# Designing a nanobody against S-adenosylmethionine decarboxylase proenzyme

The target is S-adenosylmethionine decarboxylase proenzyme from Bacillota.

Target sequence: MRALGRHVLAEVYGCSFEILNDIKKVEEIMVKAALEAGAEIREVCFHKFSPQGVSGVVVISESHLAIHTWPELGYAAVDVFTCGERVNPWDACRYLTEKFKAADVHATEIERGVIEPPQAAAVNL

Starting nanobody, numbered sequentially along the chain: QVQLQESGGGLVQAGGSLRLSCAASGTSIKFADMGWYRQAPGKQREWVAGITYTGNTEYADFVKGRFTISRDNAKNTVFLQMNSLKPEDTAVYYCNRLPLRYSGRRDPWGKGTQVTVSS

The two are predicted to dock like this:
């Protein structure tokens, strides 16, 4: 049984209000994080909210990265979802937490696309 | 297979100008930070100028005010406008991605383009 992808969910704390509220800087950090992971970028889409906050997605050939920021809390929720062997989601996570100047990070990796054979094959057990 | 092809070099008198081009194929530079480098005989290759994928530019002190880096993503090309050239600018000029922070990964280097500035 093999998972299709690796999904790092990162809680990023103690970041600069100015960085988390700057749509251009947030996009640049996320794009460069994807590149550090070895990903090929297809598209980006980022939105600035009023009065503050940024949300965005970097679409890669091997899945995506996503972020939503709460600059008023110094917090960002980050997703790094990757497929294939050449893309390392933890390299992306390390890069973005450094560039956001996070004071603390809590991150977990989850396997996605765990596919089991039907139970009708139980005779093989 | 990524290829970088530099062109636009040549022989020019001191005080002259040249415009270099770097055409990329086999990869897109749309989201890449790109740079120009040079290597004089007997010296290590050195960084000259950089441009981020968002268009911000940075220059080595020895070329600031004389050189301008630019990009045209539609042509997948980076340029270096070189003005007020000096004999010490004589070198083979190369382009490449700026290195990745952790892996240091780059594209394969091209052949470069020779710039020769006579006194």
């Amino acid at each position: 049984m093999r998972a299709l992808g690796r999904h790092v969910l990162a809680e990023v704390y103690g970041c600069s209000f100015e960085i988390l509220n700057d749509i251009k800087k947030v996009e640049e950090i996320m794009v460069k994080a994807a590149l550090e992971a070895g990903a090929e970028i297809r598209e980006v889409c980022f939105h600035k909210f009023s009065p503050q906050g940024v949300s965005g997605v970097v679409v890669i050939s091997e899945s995506h990265l996503a972020i939503h920021t709460w600059p008023e809390l110094g917090y960002a929720a980050v997703d790094v979802f990757t497929c294939g062997e050449r893309v390392n989601p933890w390299d992306a996570c390390r890069y973005l937490t450094e560039k956001f100047k996070a004071a603390d990070v809590h991150a977990t990796e989850i396997e996605r696309g765990v596919i089991e054979p039907p139970q009708a094959a139980a005779v093989n057990l | 297979q990524v290829q970088l092809q530099e062109s636009g070099g040549g022989l020019v008198q001191a005080g002259g100008s040249l415009r270099l081009s770097c055409a990329a194929s086999g990869t897109s530079i749309k989201f890449a930070d790109m740079g120009w480098y040079r290597q004089a005989p007997g010296k290590q290759r050195e960084w000259v100028a950089g441009i981020t994928y968002t268009g911000n530019t940075e220059y080595a002190d020895f070329v600031k005010g004389r050189f301008t880096i630019s990009r045209d993503n539609a042509k997948n090309t980076v340029f270096l406008q070189m003005n007020s050239l000096k004999p010490e600018d004589t070198a083979v000029y190369y382009c490449n991605r700026l290195p990745l922070r952790y892996s240091g990964r780059r594209d394969p280097w091209g052949k470069g383009t020779q710039v020769t500035v006579s006194s």

All structures and binding effects here are computational predictions, not experimental measurements.

## Step 1: F31->V

F31->V, in the nanobody's CDR1, is predicted to bind worse. The phenylalanine rests against the target's V31, I41 and V44, a hydrophobic patch between a helix and a strand. Valine is also nonpolar but probably too short to cover it, and the variant has no reliable docked position.

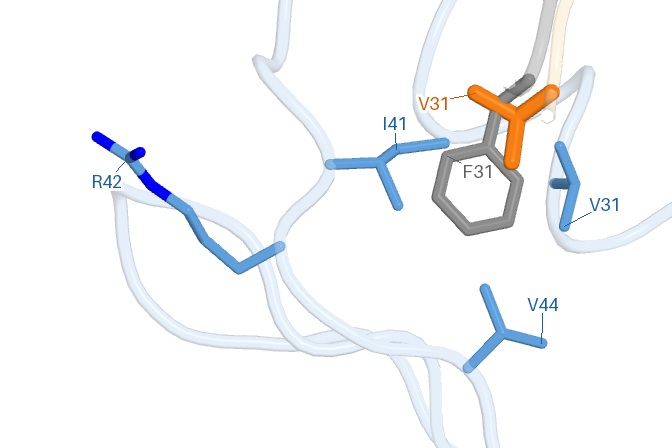
F31->V near target V31, I41 and V44, with the old side chain gray, the new one orange and target residues blue. These views use one predicted model apiece and draw its polar contacts as dashes; only those that persist from model to model count as bonds in the text.

## Step 2: F31->M

F31->M is predicted to destabilize the complex. Methionine has more reach than valine, yet the binding geometry is again uncertain. The patch may need a broad, rigid ring more than a flexible chain.

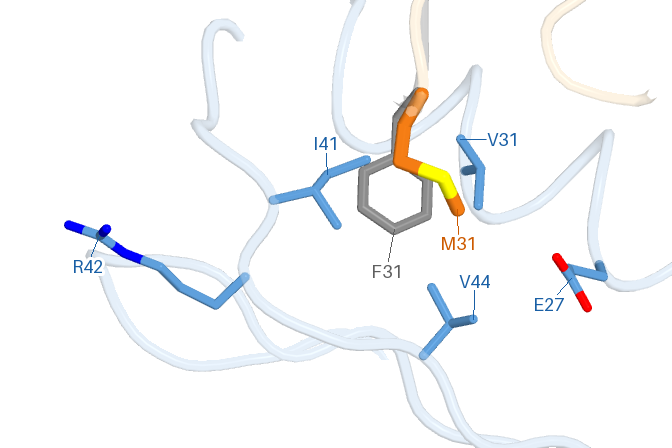
F31->M laid onto the earlier design's pose, near target V31, I41 and V44.

## Step 3: R106->Q

The CDR3 swap R106->Q is predicted to be beneficial, and the variant becomes the incumbent. The swap removes a positive charge, but neither residue touches the target consistently, so contacts do not explain the gain.

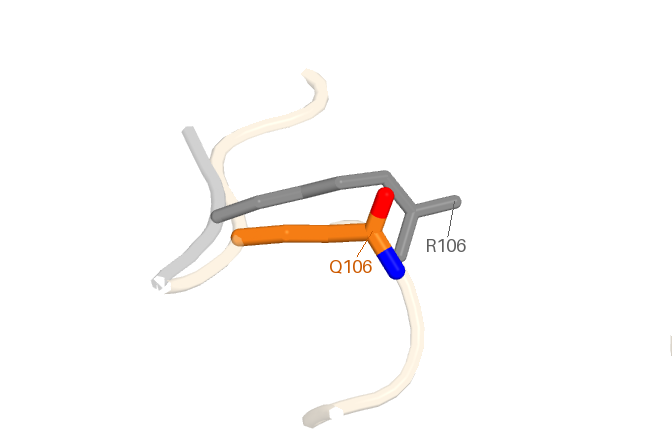
R106->Q, with no target residue close enough to draw.

## Step 4: F31->L

With F31->L, the nanobody is predicted to bind far worse. Leucine often substitutes for phenylalanine, but here no convincing complex emerges. Hydrophobicity alone seems insufficient for the patch around target I41 and V44.

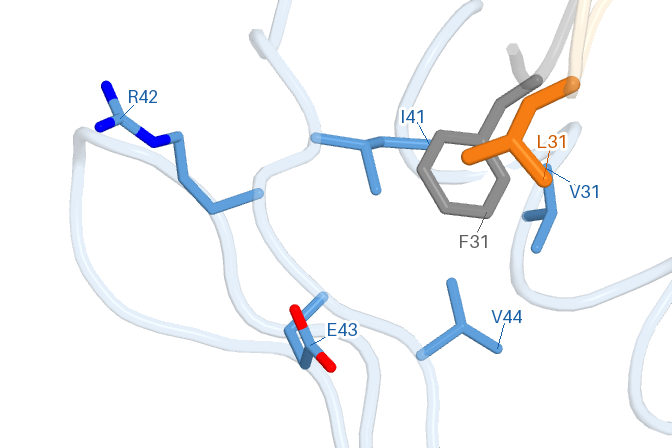
F31->L near target V31, I41 and V44.

## Step 5: F31->D/Y53->N

F31->D/Y53->N is predicted to be strongly deleterious. In the incumbent, Y53 of CDR2 lies against target E28 and V31 and hydrogen-bonds to E27. The swaps remove both aromatic rings and introduce a charge where F31 met nonpolar surface. Either could account for the unresolved docking.

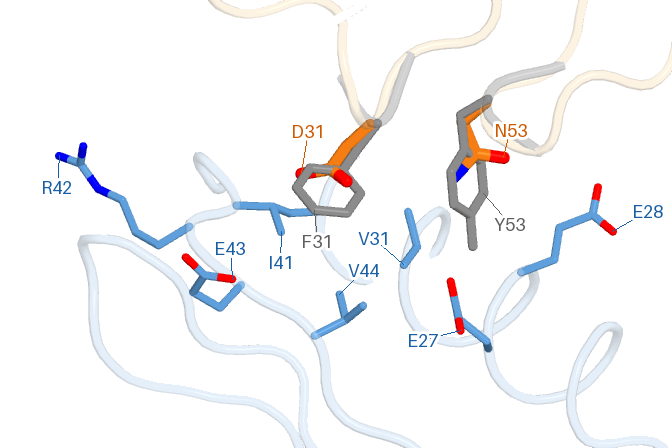
F31->D/Y53->N laid onto the earlier design's pose, near target E27, E28, V31, I41 and V44.

## Step 6: E58->D

E58->D is predicted to be neutral, so the incumbent stays. This CDR2 side chain shortens but keeps its charge, and neither version has a lasting contact with the target. Nanobody F31 additionally touches target E43, without evident benefit.

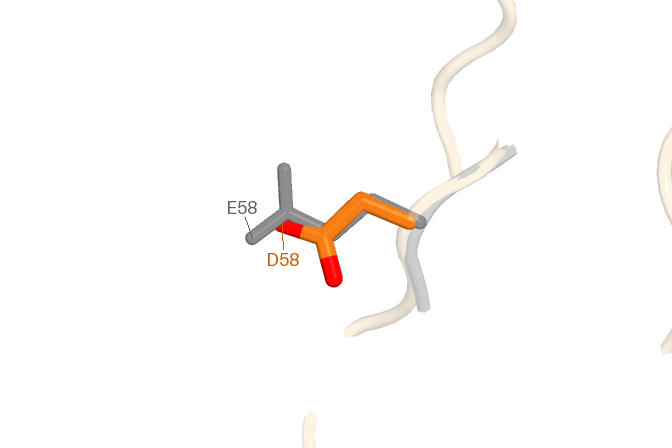
E58->D, with no target residue near enough to show.

## Step 7: R101->G/Y102->F

R101->G/Y102->F, in CDR3, is predicted to stabilize the complex, and both swaps carry forward. R101 lay against target Y95 and formed a salt bridge with E98, but also sat close to the positive K99. Glycine gives up both the attraction and the repulsion.

F102 loses tyrosine's hydrogen bond to target E98 and instead leans on that residue, along with E36, R94 and Y95. Both positions keep their backbone hydrogen bonds to E36, which nanobody S103 now also binds through backbone and side chain. This step alone cannot divide the credit.

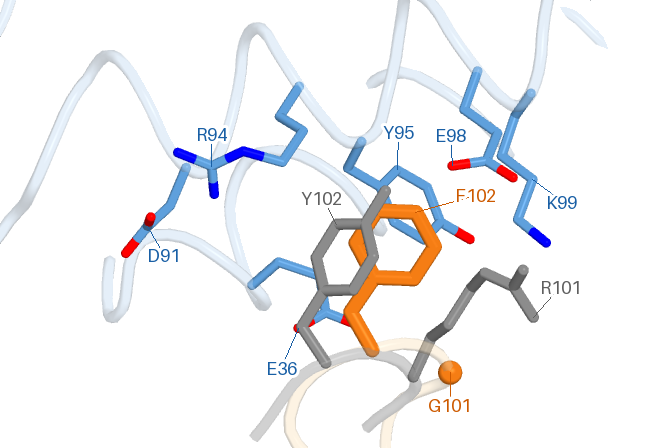
R101->G/Y102->F among target E36, R94, Y95, E98 and K99.

## Step 8: F102->Y

The reversal F102->Y is predicted to bind worse. The hydroxyl restores the hydrogen bond to target E98, but the ring loses contact with R94. With glycine at 101, phenylalanine is therefore favored, perhaps because the extra bond does not repay the cost of stripping water from the hydroxyl.

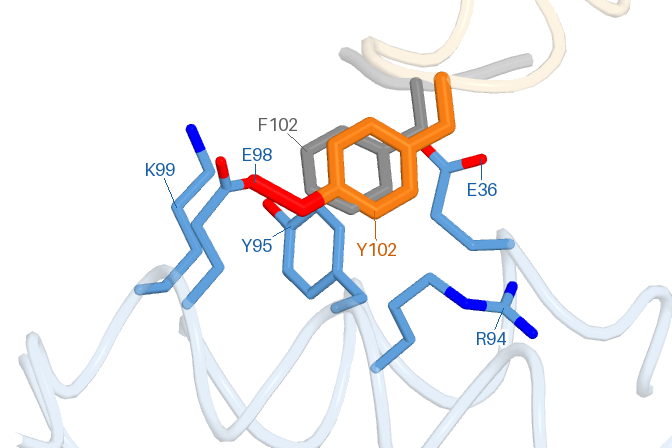
F102->Y near target E36, R94, Y95 and E98.

## Step 9: F31->P

F31->P is predicted to destabilize the complex severely. The incumbent's ring touches target I41, E43 and V44, whereas the proline variant cannot be placed with confidence. Proline offers much less surface and may also distort CDR1.

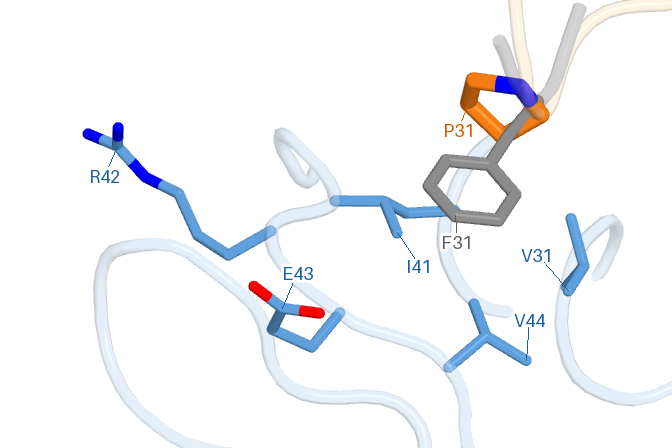
F31->P near target I41, E43 and V44.

## Step 10: L100->F/S103->N

For L100->F/S103->N, the predicted effect is strongly deleterious. L100 sits against target L35 and E36, while phenylalanine keeps only L35. N103 loses serine's hydrogen bonds to E36, and the backbone bonds from G101 and F102 disappear too. A new salt bridge from nanobody R105 to E36 does not compensate. Either larger side chain could be displacing the loop.

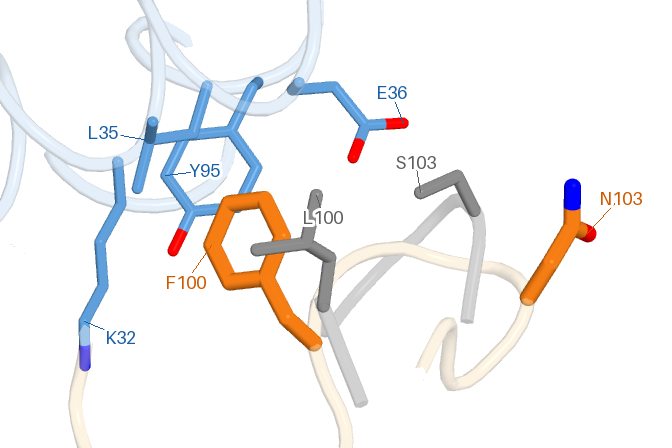
L100->F/S103->N near target L35 and E36.

## Step 11: Y53->V

Y53->V is predicted to bind much worse, and its placement on the target is uncertain. Valine has neither the ring that covers target E28 and V31 nor the hydroxyl that reaches E27. This single swap shows that Y53 matters, though not which feature matters more.

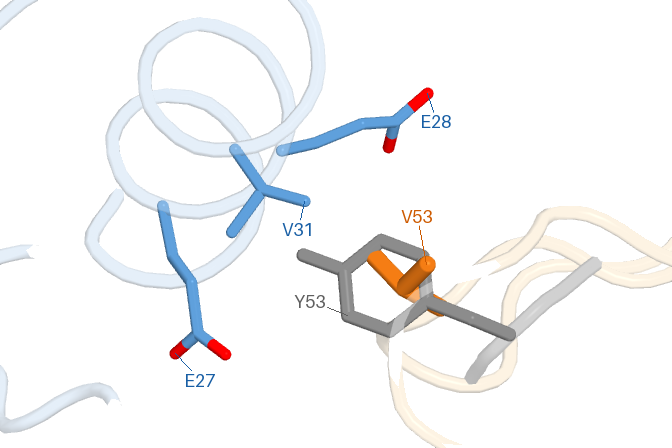
Y53->V beside target E27, E28 and V31.

## Step 12: G101->E

G101->E is predicted to stabilize the complex greatly, giving a new incumbent. Glutamate keeps the backbone hydrogen bond to target E36 and adds a salt bridge with K99. The progression at 101 suggests that this lysine sets the charge preference: arginine brought a like charge near it, glycine offered none, and glutamate complements it.

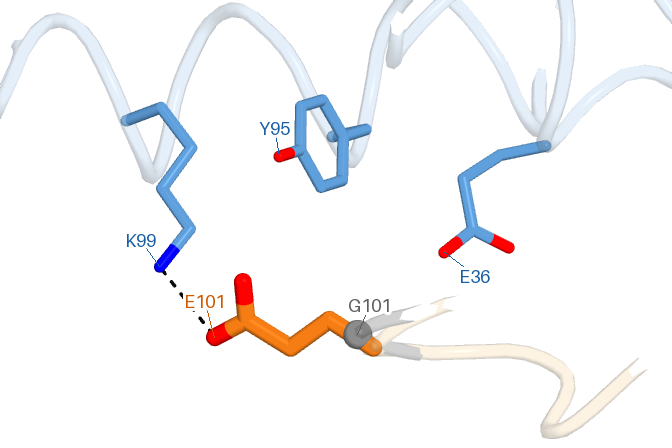
G101->E near target E36, Y95 and K99.

## Step 13: F31->A/F102->M

The pair F31->A/F102->M is predicted to bind far worse. Alanine retains target I41 but loses V31, E43 and V44. Methionine keeps E36 and Y95 but no longer touches E98. Nanobody K30 gains a hydrogen bond to the backbone of target R42, apparently too little to offset the lost packing. The swaps' separate costs are unknown.

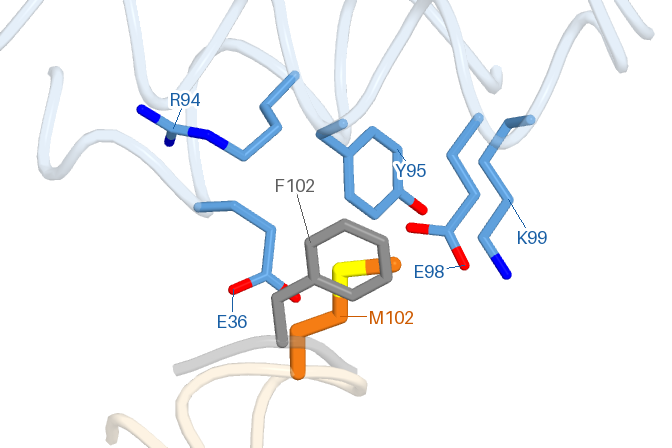
F102->M, one swap of the pair, near target E36, Y95 and E98.

## Step 14: D33->A/E101->G

D33->A/E101->G is predicted to be highly deleterious, with no dependable binding arrangement. It removes the salt bridge from D33 in CDR1 to target K32, and that from E101 to target K99. Undoing step 12 is already costly, but the earlier G101 design still docked, which suggests that D33 helps hold the nanobody in place.

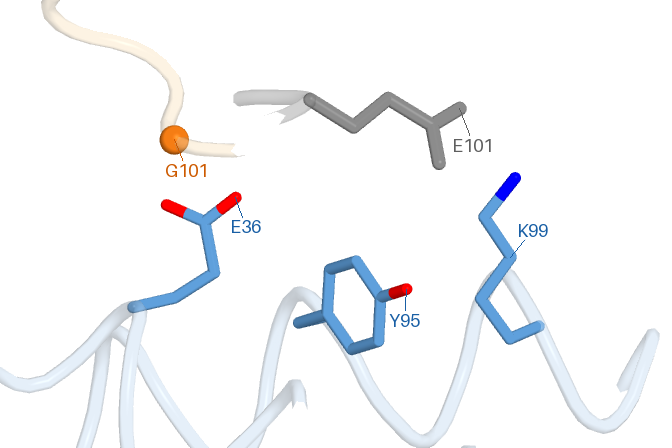
E101->G, one swap of the pair, laid onto the earlier design's pose near target E36, Y95 and K99.

## Step 15: S103->D

S103->D is predicted to destabilize the complex markedly. Serine hydrogen-bonds to target E36, whereas aspartate makes no stable contact and is probably repelled by it. Neighboring contacts shift as well. Nanobody E101 touches target Y95 and approaches the like-charged E98, F102 trades E98 for R94, and R105 loses its hydrogen bond to the backbone of target L35.

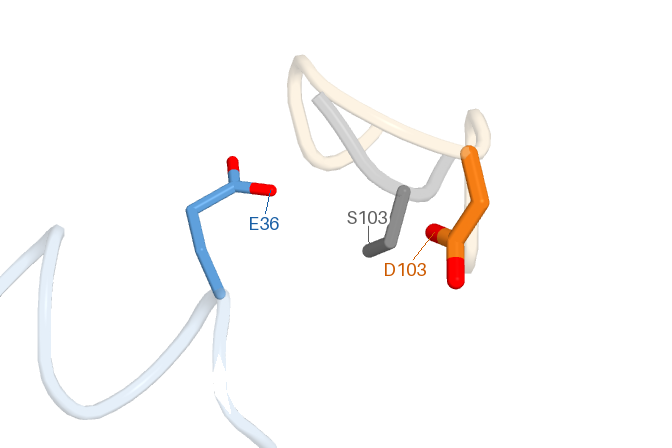
S103->D beside target E36.

## Step 16: F102->N

With F102->N, binding is predicted to be worse. Asparagine preserves the backbone hydrogen bond and contact with target E36 but loses Y95 and E98. The small polar side chain apparently cannot cover the helix face as the ring does.

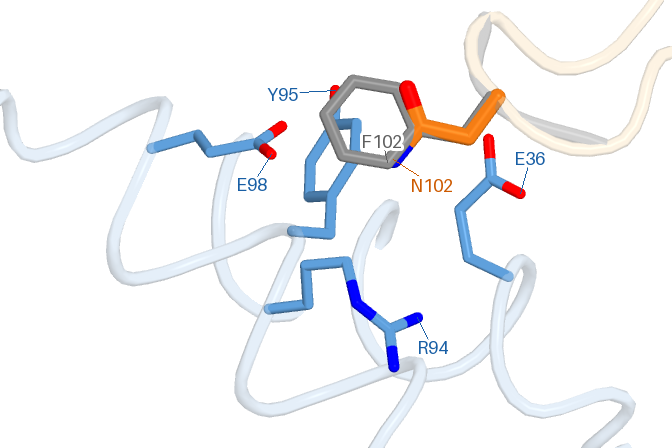
F102->N near target E36, Y95 and E98.

## Step 17: Y53->I/L100->W

Y53->I/L100->W is predicted to bind far worse and yields no trustworthy docking. Isoleucine cannot make tyrosine's hydrogen bond to target E27, and tryptophan may crowd L35 and E36. Since replacing Y53 alone was very costly in step 11, this says little about tryptophan itself.

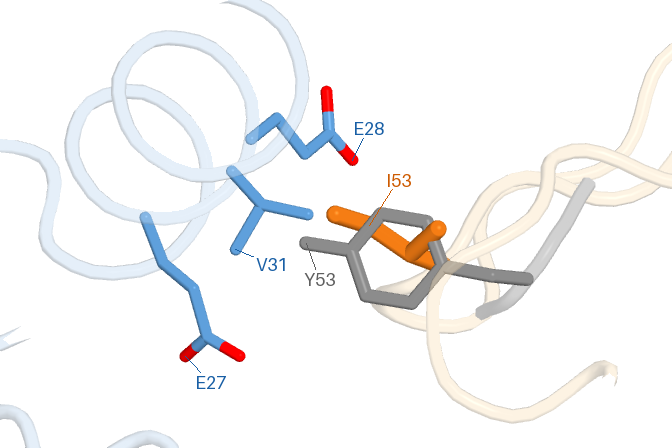
Y53->I, one swap of the pair, beside target E27, E28 and V31.

## Step 18: D33->W/Y53->M

D33->W/Y53->M is predicted to be severely deleterious, again leaving the binding geometry undefined. Tryptophan cannot form aspartate's salt bridge with target K32, and methionine lacks the ring and hydroxyl that engage E27, E28 and V31. Either loss could be responsible.

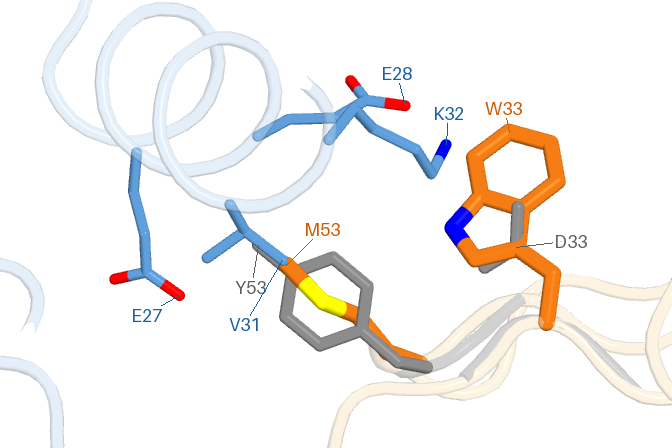
D33->W/Y53->M laid onto the earlier design's pose, near target E27, E28, V31 and K32.

## What the predictions favor

The best design is the incumbent from step 12, carrying R101->E/Y102->F/R106->Q. It is predicted to bind far better than the starting nanobody, with a confidently modelled interface.

Final sequence: QVQLQESGGGLVQAGGSLRLSCAASGTSIKFADMGWYRQAPGKQREWVAGITYTGNTEYADFVKGRFTISRDNAKNTVFLQMNSLKPEDTAVYYCNRLPLEFSGRQDPWGKGTQVTVSS

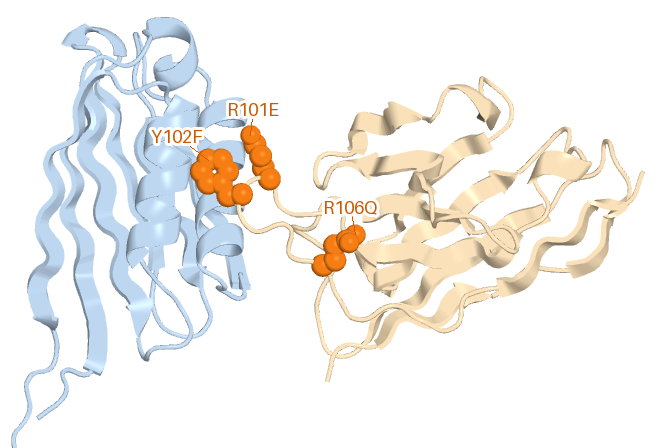
The final complex, with the target pale blue, the nanobody pale orange and side chains that differ from the start as orange spheres.

The predictions favor aromatic rings at three nanobody positions. F31 covers target V31, I41, E43 and V44, and none of its replacements matches it. Y53 lies along target E28 and V31 and hydrogen-bonds to E27. F102 meets target E36, Y95 and E98, where it is preferred to tyrosine or asparagine.

They also favor acidic side chains opposite the target's lysines: E101 for K99 and, on less direct evidence, D33 for K32. Target E36 appears to anchor CDR3 through the backbone of residues 101 to 103 and the small hydroxyl side chain of S103. Beside them, nanobody L100 rests on target L35 and E36, and R105 bonds to the backbone of L35. Glutamine is favored over arginine at 106, for no evident structural reason.

The changes to avoid are replacing the aromatic rings with aliphatic or small polar side chains, giving up the salt bridges, and putting a negative charge at 103, next to target E36. Extra bulk at 100 also looks risky, although it appears only alongside other swaps.